Keep your eye on one glutamate. It sits on a helix of our target, its negative charge facing a binder loop that brings mostly greasy side chains and bare backbone. The target is the glycerol operon regulatory protein from Bacillales, and the binder is a nanobody of 119 residues. Nothing here has been measured at the bench: the structures are models, and every verdict on binding is computed from them.

Here is the target, possibly one domain of the full protein: MSKDKEERKRFSTLENALHVLELFSVEEPELGISEIANKLGIANSTAHRLVTSLRSEGFITKDAHTNLYRLGTSILALGNVIIKHSKIYNISQSILKSLVQQTNETAHIAVLREFEAMYLNKIVCSHPVRLLSYIGKCNPVHCTSTGQVLLAHQSKRFIEELFQKKLQRYTSKTIIDPASLLDRLQKIKKQGYALSVEELHKGVSSISAPIYNLKGNVIASVTIAGPVQRINNNMTSNLVKSVIQSANEISQLLHYK

And here is the nanobody we start from: QVQLVESGGGLVQAGGSLRLSCAASGSSGIFINSGWYRQAPGKQRELVATIMILGTTDYADSVKGRFTISRDNAKNTVYLQMNSLKPEDTAVYYCRHDMRSRVGDYEYWGQGTQVTVSS

Backbone model:
Amino acid sequence: MSKDKEERKRFSTLENALHVLELFSVEEPELGISEIANKLGIANSTAHRLVTSLRSEGFITKDAHTNLYRLGTSILALGNVIIKHSKIYNISQSILKSLVQQTNETAHIAVLREFEAMYLNKIVCSHPVRLLSYIGKCNPVHCTSTGQVLLAHQSKRFIEELFQKKLQRYTSKTIIDPASLLDRLQKIKKQGYALSVEELHKGVSSISAPIYNLKGNVIASVTIAGPVQRINNNMTSNLVKSVIQSANEISQLLHYK
Amino acid sequence: QVQLVESGGGLVQAGGSLRLSCAASGSSGIFINSGWYRQAPGKQRELVATIMILGTTDYADSVKGRFTISRDNAKNTVYLQMNSLKPEDTAVYYCRHDMRSRVGDYEYWGQGTQVTVSS
Repeated sequence: MSKDKEERKRFSTLENALHVLELFSVEEPELGISEIANKLGIANSTAHRLVTSLRSEGFITKDAHTNLYRLGTSILALGNVIIKHSKIYNISQSILKSLVQQTNETAHIAVLREFEAMYLNKIVCSHPVRLLSYIGKCNPVHCTSTGQVLLAHQSKRFIEELFQKKLQRYTSKTIIDPASLLDRLQKIKKQGYALSVEELHKGVSSISAPIYNLKGNVIASVTIAGPVQRINNNMTSNLVKSVIQSANEISQLLHYK
Repeated sequence: QVQLVESGGGLVQAGGSLRLSCAASGSSGIFINSGWYRQAPGKQRELVATIMILGTTDYADSVKGRFTISRDNAKNTVYLQMNSLKPEDTAVYYCRHDMRSRVGDYEYWGQGTQVTVSS
């Protein structure tokens, strides 16, 4: 073996417990002890101890039928606190519904979380693309119009730090080289929106626009996403207008509420 | 395949100036980080200045206010303007480029250029 297990990380007990919680997702909602241990690179006994502690606090529960573990209701309670106090989530509900009615496409709100765009709100259209998206899902910032809008308004240092990472290719259209991405971000900043054609998923296009706070900083993006057949260069101007208008309406409401 | 060509070193009196340059040839990517390091006789190589792709710079305390790093991305060239030179600035100066490309990530070093500051 040319390299030891340098990618296996040593973390404190608290860090490992938090990492256990992060293993659960909509795609993989149940895990056994051996799976948890393997994913974290820790001993089965360590994983069992962590899970037992998290279970005792209600953060993890054991399914009586499968004997697998899943997130517990203490997580739901914490999530509700976040939702009830999120101005963007609450303000955006009616505006996203209108956007979906105007465009007949699924609409999202996303925020920046480190180098990812995390969906905060979603309203589904009547004929959505088959794309798994949900509140809390994260995508890398470079590969979606959602992320690119957020990234375009970040500091030079933030963008430079992103380039210290290898940008993953998801399709032949994903922008992974720094020069091309910088050109895209400049265009987005100048035109006030981003269009992404199949850059994360083949067959999917999206249009995004920035949401500003009182200080004029971009704090979120609003997006419509749908099939490339419906969201394409020939139909983009009306869709762009609707997305930009929705972003501006949300921004204005944030200023007064 | 990538070669770094350093130039601009030499002998100069204290208080004088020199401009170092480091040009990269044979590159198909862009350099995300560039910098200058120096090594005086009998000492460890130390960082002098860095510059990132969008122009963010950082300097060693010993050269702040006297040295300026800059880059020309079109030419894949990094520069070090050294003003108000002191005898303690005497060292071999090395440039470094970190490249990100479609085929991989690479770290390149120049062969070094001598800077000698006489009192």

I number residues straight along each chain as shown, so these are not standard antibody numbers. Our glutamate is the target's Glu160. In the starting model, the binder's second loop, CDR2, gathers around it. Met52 and Leu54 rest against it, the backbones of Leu54, Gly55 and Thr56 hydrogen-bond to it, and so does the Thr56 side chain. Leu54 also reaches the target's Lys156, Ile159 and Leu182, while Ile53 sits on Phe163 and Leu182. From CDR1, Ile32 meets Phe163 and Asn33 hydrogen-bonds to Gln164. From CDR3, the Arg100 side chain hydrogen-bonds to the target's backbone at Phe163 and Gln164. We try changes in turn, each on the best design so far. Try guessing each result before I give it.

The first candidate is Ile32→Lys/Leu54→Met. Ile32 covers the target's Phe163, and Leu54 fills the greasy spot by Ile159 and Leu182 while its backbone bonds to Glu160. Summary for this pair: a large setback, as predicted. The model settles on no placement I would trust, so there are no new contacts to read. Lysine brings a charge to an aromatic neighbor, which may hurt, but the two changes came together and we can't divide the blame. The starting design stands.

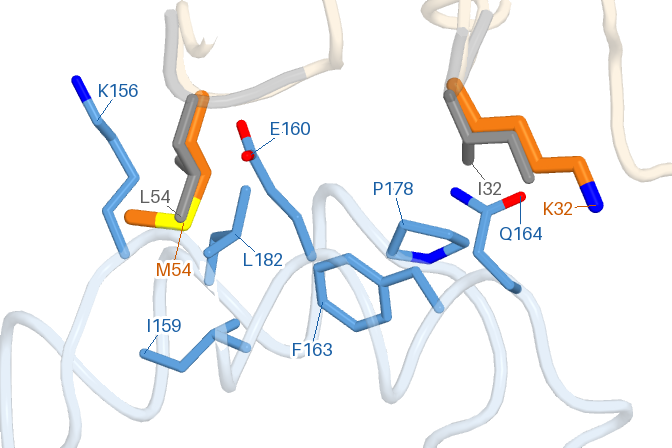
Ile32→Lys and Leu54→Met in close-up, old side chains gray, new ones orange, and target residues blue, including Glu160, Phe163 and Leu182. Dashes in these pictures mark polar contacts in a single prediction; the discussion ignores those that don't recur across predictions.

Next, the binder is changed by Ile53→Glu. Ile53 lies in CDR2, against the target's Phe163 and Leu182. What follows for binding is severe impairment, by prediction. Again the variant has no dependable pose. The likely reason is polarity: a negative charge is a poor substitute for a greasy side chain facing phenylalanine and leucine. We leave it behind.

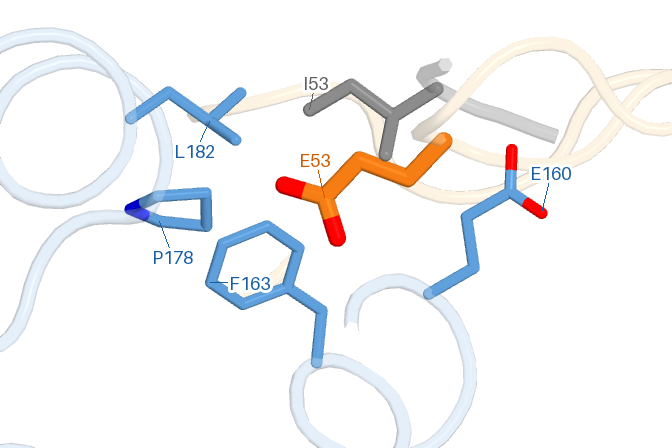
Ile53→Glu, laid onto the earlier design's pose, with the target's Glu160, Phe163, Pro178 and Leu182.

The next candidate is Thr56→Ser/Arg102→Lys. Thr56 hydrogen-bonds to Glu160 through both backbone and side chain. Arg102, in CDR3, only grazes the target's Arg169 and Asp177. This variant behaves as an improved binder in the predictions, by a clear step. Ser56 keeps both bonds to Glu160, and Lys102 now rests against Asp177. Elsewhere, the binder's Asp58 gains a salt bridge with the target's Arg157, while Met52 loses its touch on Gln164. The new pairings of opposite charges may explain the gain, though we can't say which change earns it. Both are carried forward.

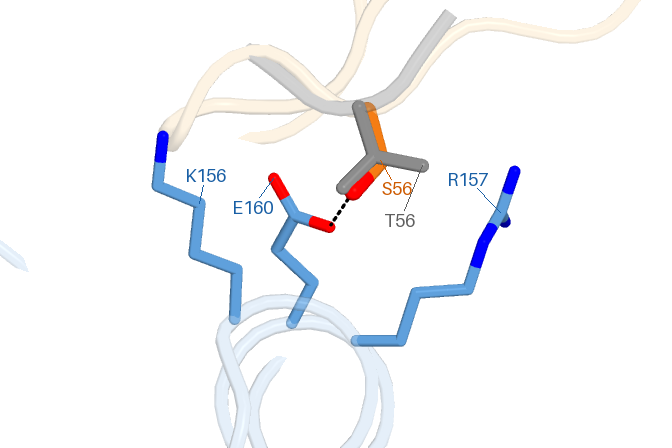
Thr56→Ser beside the target's Lys156, Arg157 and Glu160.

On that new background comes Met52→Leu/Asp105→Glu. Met52 leans on Glu160, and Asp105, in CDR3, has no steady contact with the target. The pair is likely a wash, the predictions say. Leu52 still leans on Glu160, and Glu105 merely brushes the target's Lys166. One modest greasy side chain has replaced another, which probably explains why so little moves. Neither change is kept.

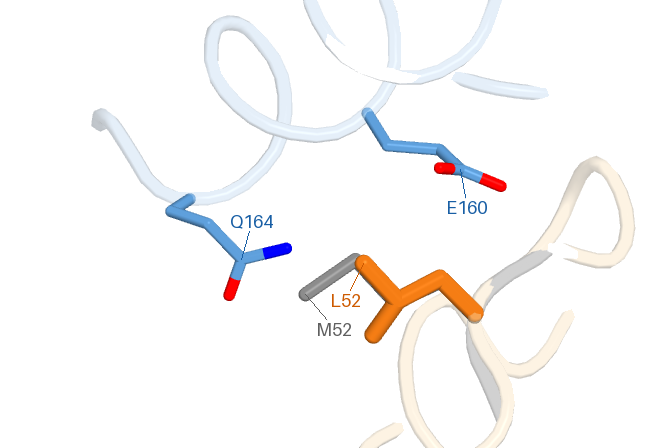
Met52→Leu with the target's Glu160 and Gln164.

Now Thr57→Ala/Ser101→Arg. In the best design so far, Thr57's backbone hydrogen-bonds to the target's Arg157, and Ser101 in CDR3 touches nothing steadily. In this variant, the binder's hold on the target is predicted to be weaker. Ala57 has only a faint contact left with Arg157, and Arg101 finds no steady partner. The lost hydrogen bond is a plausible cause, but with two changes at once it stays a suspicion. We go back to threonine and serine.

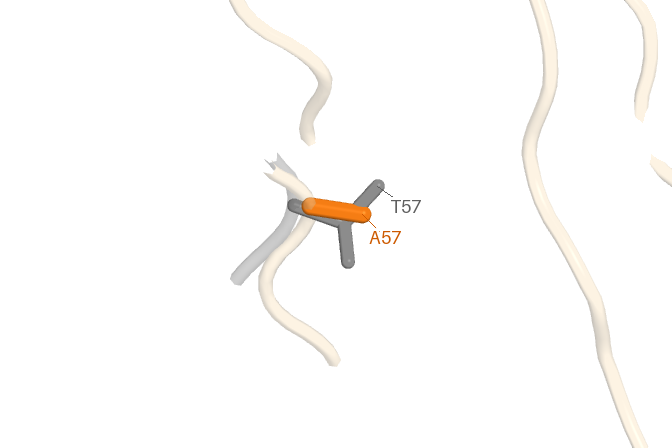
Thr57→Ala, with no target residue close enough to be drawn.

The next candidate is a single change, Arg100→Asn. Arg100's side chain hydrogen-bonds to the target's backbone at Phe163, Gln164 and Lys165, and it also lies on Pro178. Asparagine here is expected to lower affinity for the target, and by a lot. Asn100 only skims Phe163, Lys165 and Pro178. Met52 regains Gln164, but Asn33 loses its hydrogen bond to that same residue. Asparagine is polar too, so the likely shortfall is size: it is too short to replace arginine's reach. Arginine stays.

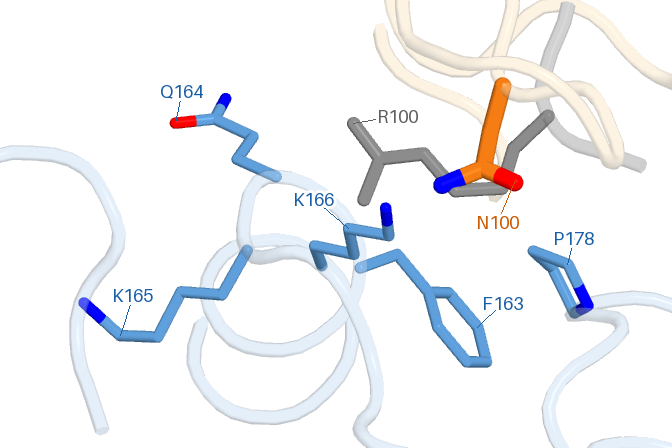
Arg100→Asn among the target's Phe163, Gln164, Lys165, Lys166 and Pro178.

Then Gly55→Lys. Gly55 has no side chain to offer, but its backbone hydrogen-bonds to Glu160. Summary for this one: a setback in the predictions, plain rather than drastic. You might have hoped that a positive lysine would enjoy a glutamate. Yet the model shows the same backbone bond as before and no new side-chain contact, so the contacts don't explain the loss. Glycine remains.

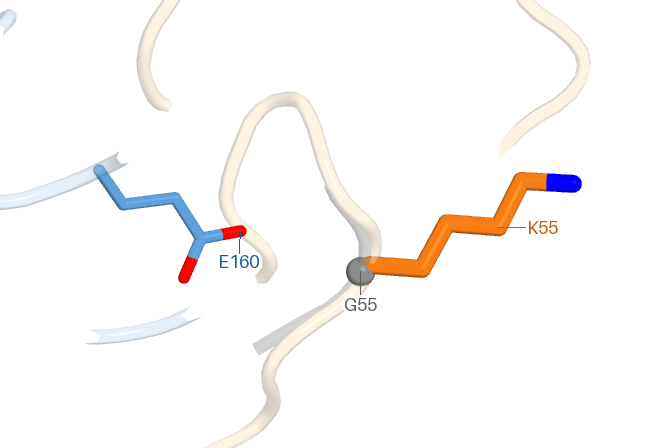
Gly55→Lys beside the target's Glu160.

Back to position 52, where the binder is changed by Met52→Phe. The methionine rests against Glu160. What follows for binding is a predicted enhancement, again a clear step. On paper the contact is the same, Phe52 against Glu160. My inference is that the larger aromatic side chain simply covers more of the surface there, though the contact list can't confirm it. Phe52 joins Ser56 and Lys102 in the best design so far.

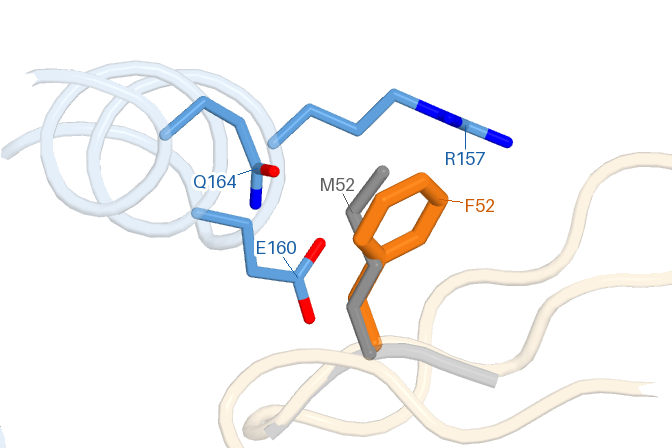
Met52→Phe with the target's Arg157, Glu160 and Gln164.

The next candidate is Arg100→Tyr/Ser101→Phe. Arg100 now hydrogen-bonds to the backbone of Phe163 and Lys165 and lies on Pro178, while Ser101 just grazes Asp177. This variant behaves as a badly compromised binder, as modelled. Neither new side chain can be placed with confidence. Tyrosine lacks arginine's positive charge, which may matter, but the added Phe101 clouds the reading. Both are dropped.

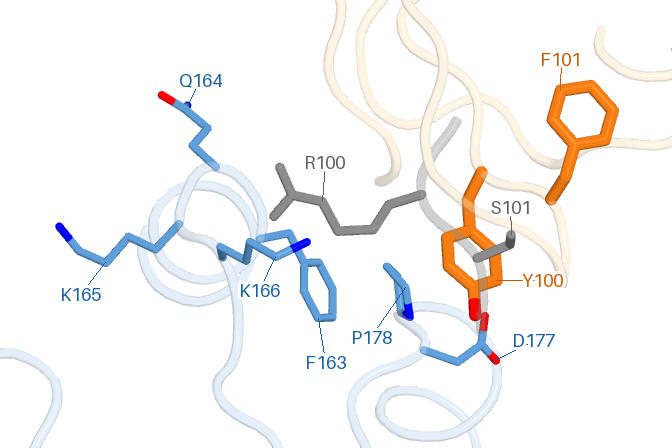
Arg100→Tyr and Ser101→Phe near the target's Phe163, Gln164, Lys165, Lys166, Asp177 and Pro178.

Now Thr57→Glu/Arg100→Ile. Thr57 offers its backbone to Arg157, and Arg100 makes the contacts we have just seen. The pair is likely a setback, and the predicted drop is large. Glu57 keeps the backbone bond to Arg157. Ile100 still covers Pro178, but the hydrogen bonds to Phe163 and Lys165 are gone. An isoleucine side chain can't hydrogen-bond, so that loss is the natural suspect, though Glu57 may contribute. Threonine and arginine return.

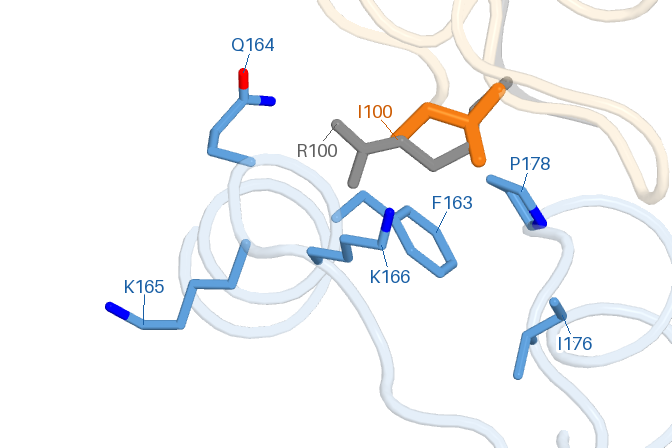
Arg100→Ile with the target's Phe163, Gln164, Lys165, Lys166, Ile176 and Pro178.

The next candidate is Phe52→Leu, on its own. Phe52 sits against Glu160. In this variant, the binder's hold on the target is predicted to be weaker, by a plain margin. Leu52 still rests on Glu160, so once more the contact list looks unchanged. Leucine is smaller and not aromatic, which fits the idea that the ring's bulk is useful. Phenylalanine stays.

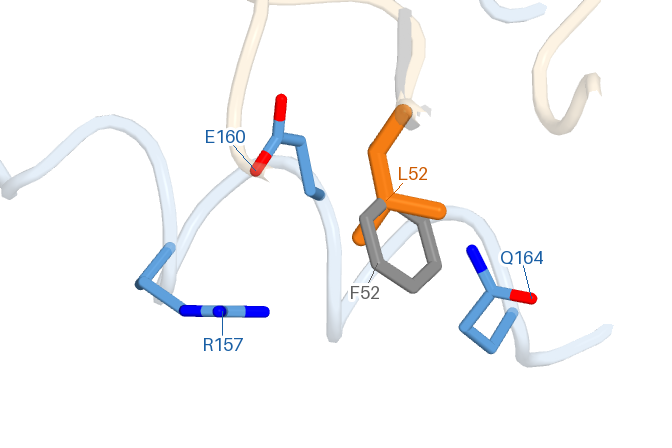
Phe52→Leu with the target's Arg157, Glu160 and Gln164.

Then Leu54→Thr/Arg100→Thr. Leu54 touches Lys156, Ile159, Glu160 and Leu182, with its backbone bonded to Glu160, and Arg100 holds the backbone of Phe163 and Lys165. The double change is expected to lower affinity for the target sharply. No trustworthy pose emerges. Threonine is smaller than either residue it replaces, so contact is probably lost on both sides, in shares we can't assign. We undo both.

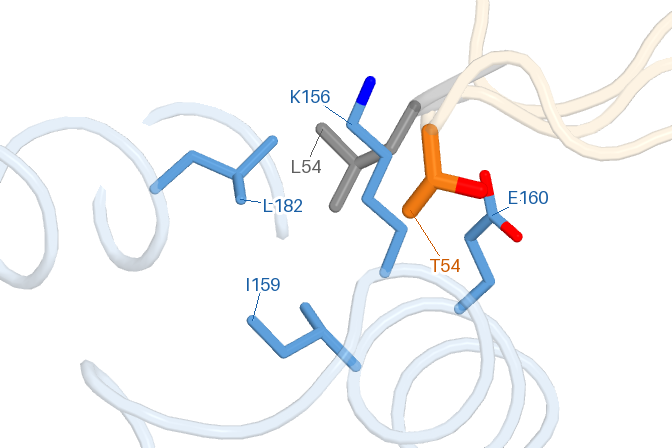
Leu54→Thr, laid onto the earlier design's pose, with the target's Lys156, Ile159, Glu160 and Leu182.

Now a small one, Thr57→Ser. Threonine's contribution here is its backbone hydrogen bond to Arg157. Summary: a neutral change, as far as the predictions can tell. Ser57 makes the same backbone bond. The two side chains differ by one methyl group, so a near tie is no surprise. Threonine is retained.

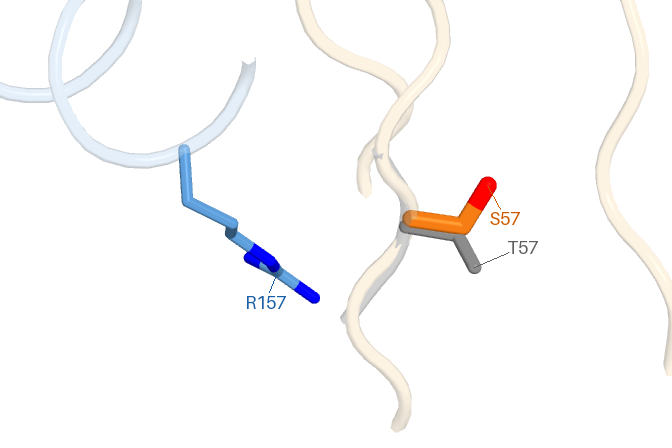
Thr57→Ser beside the target's Arg157.

At position 52 again, the binder is changed by Phe52→Pro. Phe52 still lies on Glu160. What follows for binding is heavy impairment, by prediction. Pro52 touches Glu160 as well, but the damage spreads: Ile32 lets go of Phe163, Asn33 loses its hydrogen bond to Gln164, and Lys102 leaves Asp177. Those distant losses probably cost more than the missing ring. Phenylalanine holds its place.

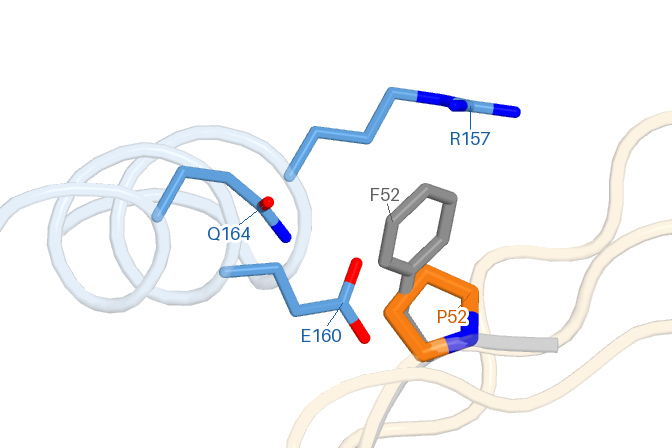
Phe52→Pro with the target's Arg157, Glu160 and Gln164.

The next candidate is Leu54→Tyr/Lys102→Val. Leu54 has its greasy contacts and its backbone bond to Glu160, and Lys102 rests against Asp177. This variant behaves as a severely compromised binder in the model. Neither new residue has a reliable position. Tyrosine may be too large for leucine's spot, and valine gives up the charge facing Asp177, but the pair can't be untangled. Neither is kept.

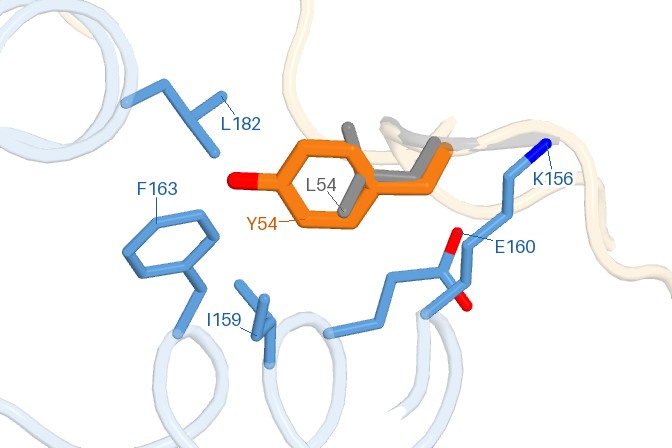
Leu54→Tyr, laid onto the earlier design's pose, with the target's Lys156, Ile159, Glu160, Phe163 and Leu182.

And now Leu54→Ile, alone. The leucine touches Lys156, Ile159, Glu160 and Leu182, and its backbone bonds to Glu160. The change is likely a setback, and a large one by prediction. Once more the pose can't be trusted. Isoleucine is just as greasy and has the same number of atoms, so the likely culprit is shape. Leucine stays.

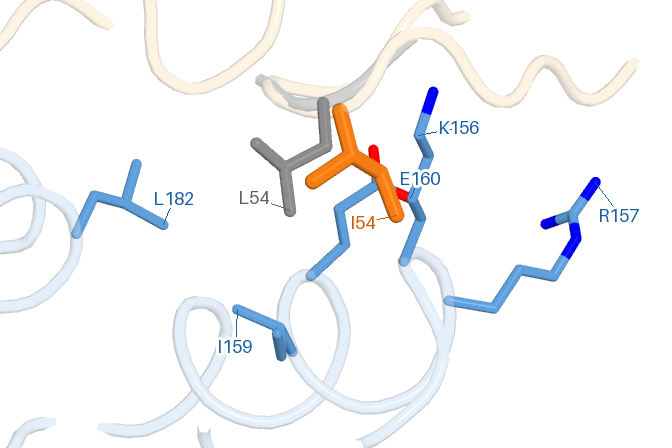
Leu54→Ile, laid onto the earlier design's pose, with the target's Lys156, Arg157, Ile159, Glu160 and Leu182.

That ends the series. The overall best is the starting nanobody with Met52→Phe, Thr56→Ser and Arg102→Lys, predicted to bind far better than the start: QVQLVESGGGLVQAGGSLRLSCAASGSSGIFINSGWYRQAPGKQRELVATIFILGSTDYADSVKGRFTISRDNAKNTVYLQMNSLKPEDTAVYYCRHDMRSKVGDYEYWGQGTQVTVSS

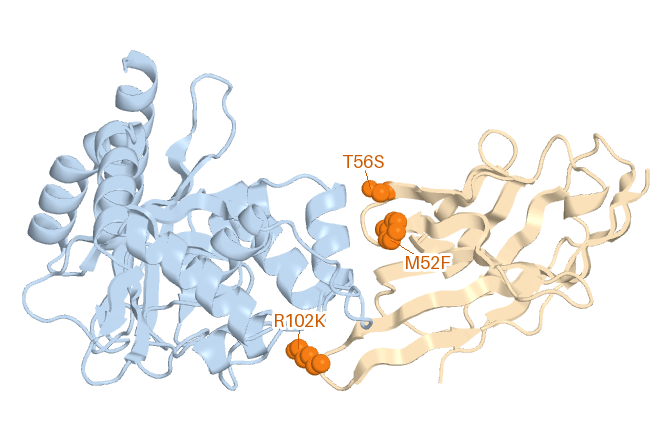
The whole final complex, target pale blue and binder pale orange, with the side chains that differ from the start as orange spheres.

So what does this target want from a binder? The predictions favor a greasy CDR2 tip. Position 54 asks for leucine: isoleucine alone fails badly, and methionine, threonine and tyrosine fail in pairs. Position 53 should stay greasy against Phe163 and Leu182, and glutamate is the one to avoid. Position 52 favors phenylalanine over methionine or leucine, with proline much the worst.

Around Glu160, keep glycine at 55, since lysine costs affinity in the model, and a small hydroxyl residue at 56. At 57, threonine and serine look equivalent, both giving their backbone to Arg157. Asp58, never varied, pairs its charge with Arg157.

In CDR3, position 100 wants arginine, long and able to hydrogen-bond to the target's backbone. Asparagine fails alone, and tyrosine, isoleucine and threonine fail in company. Lysine at 102 suits Asp177, though its benefit was never separated from that of Ser56. In CDR1, Ile32 and Asn33 look worth keeping for Phe163 and Gln164, but neither was tested alone.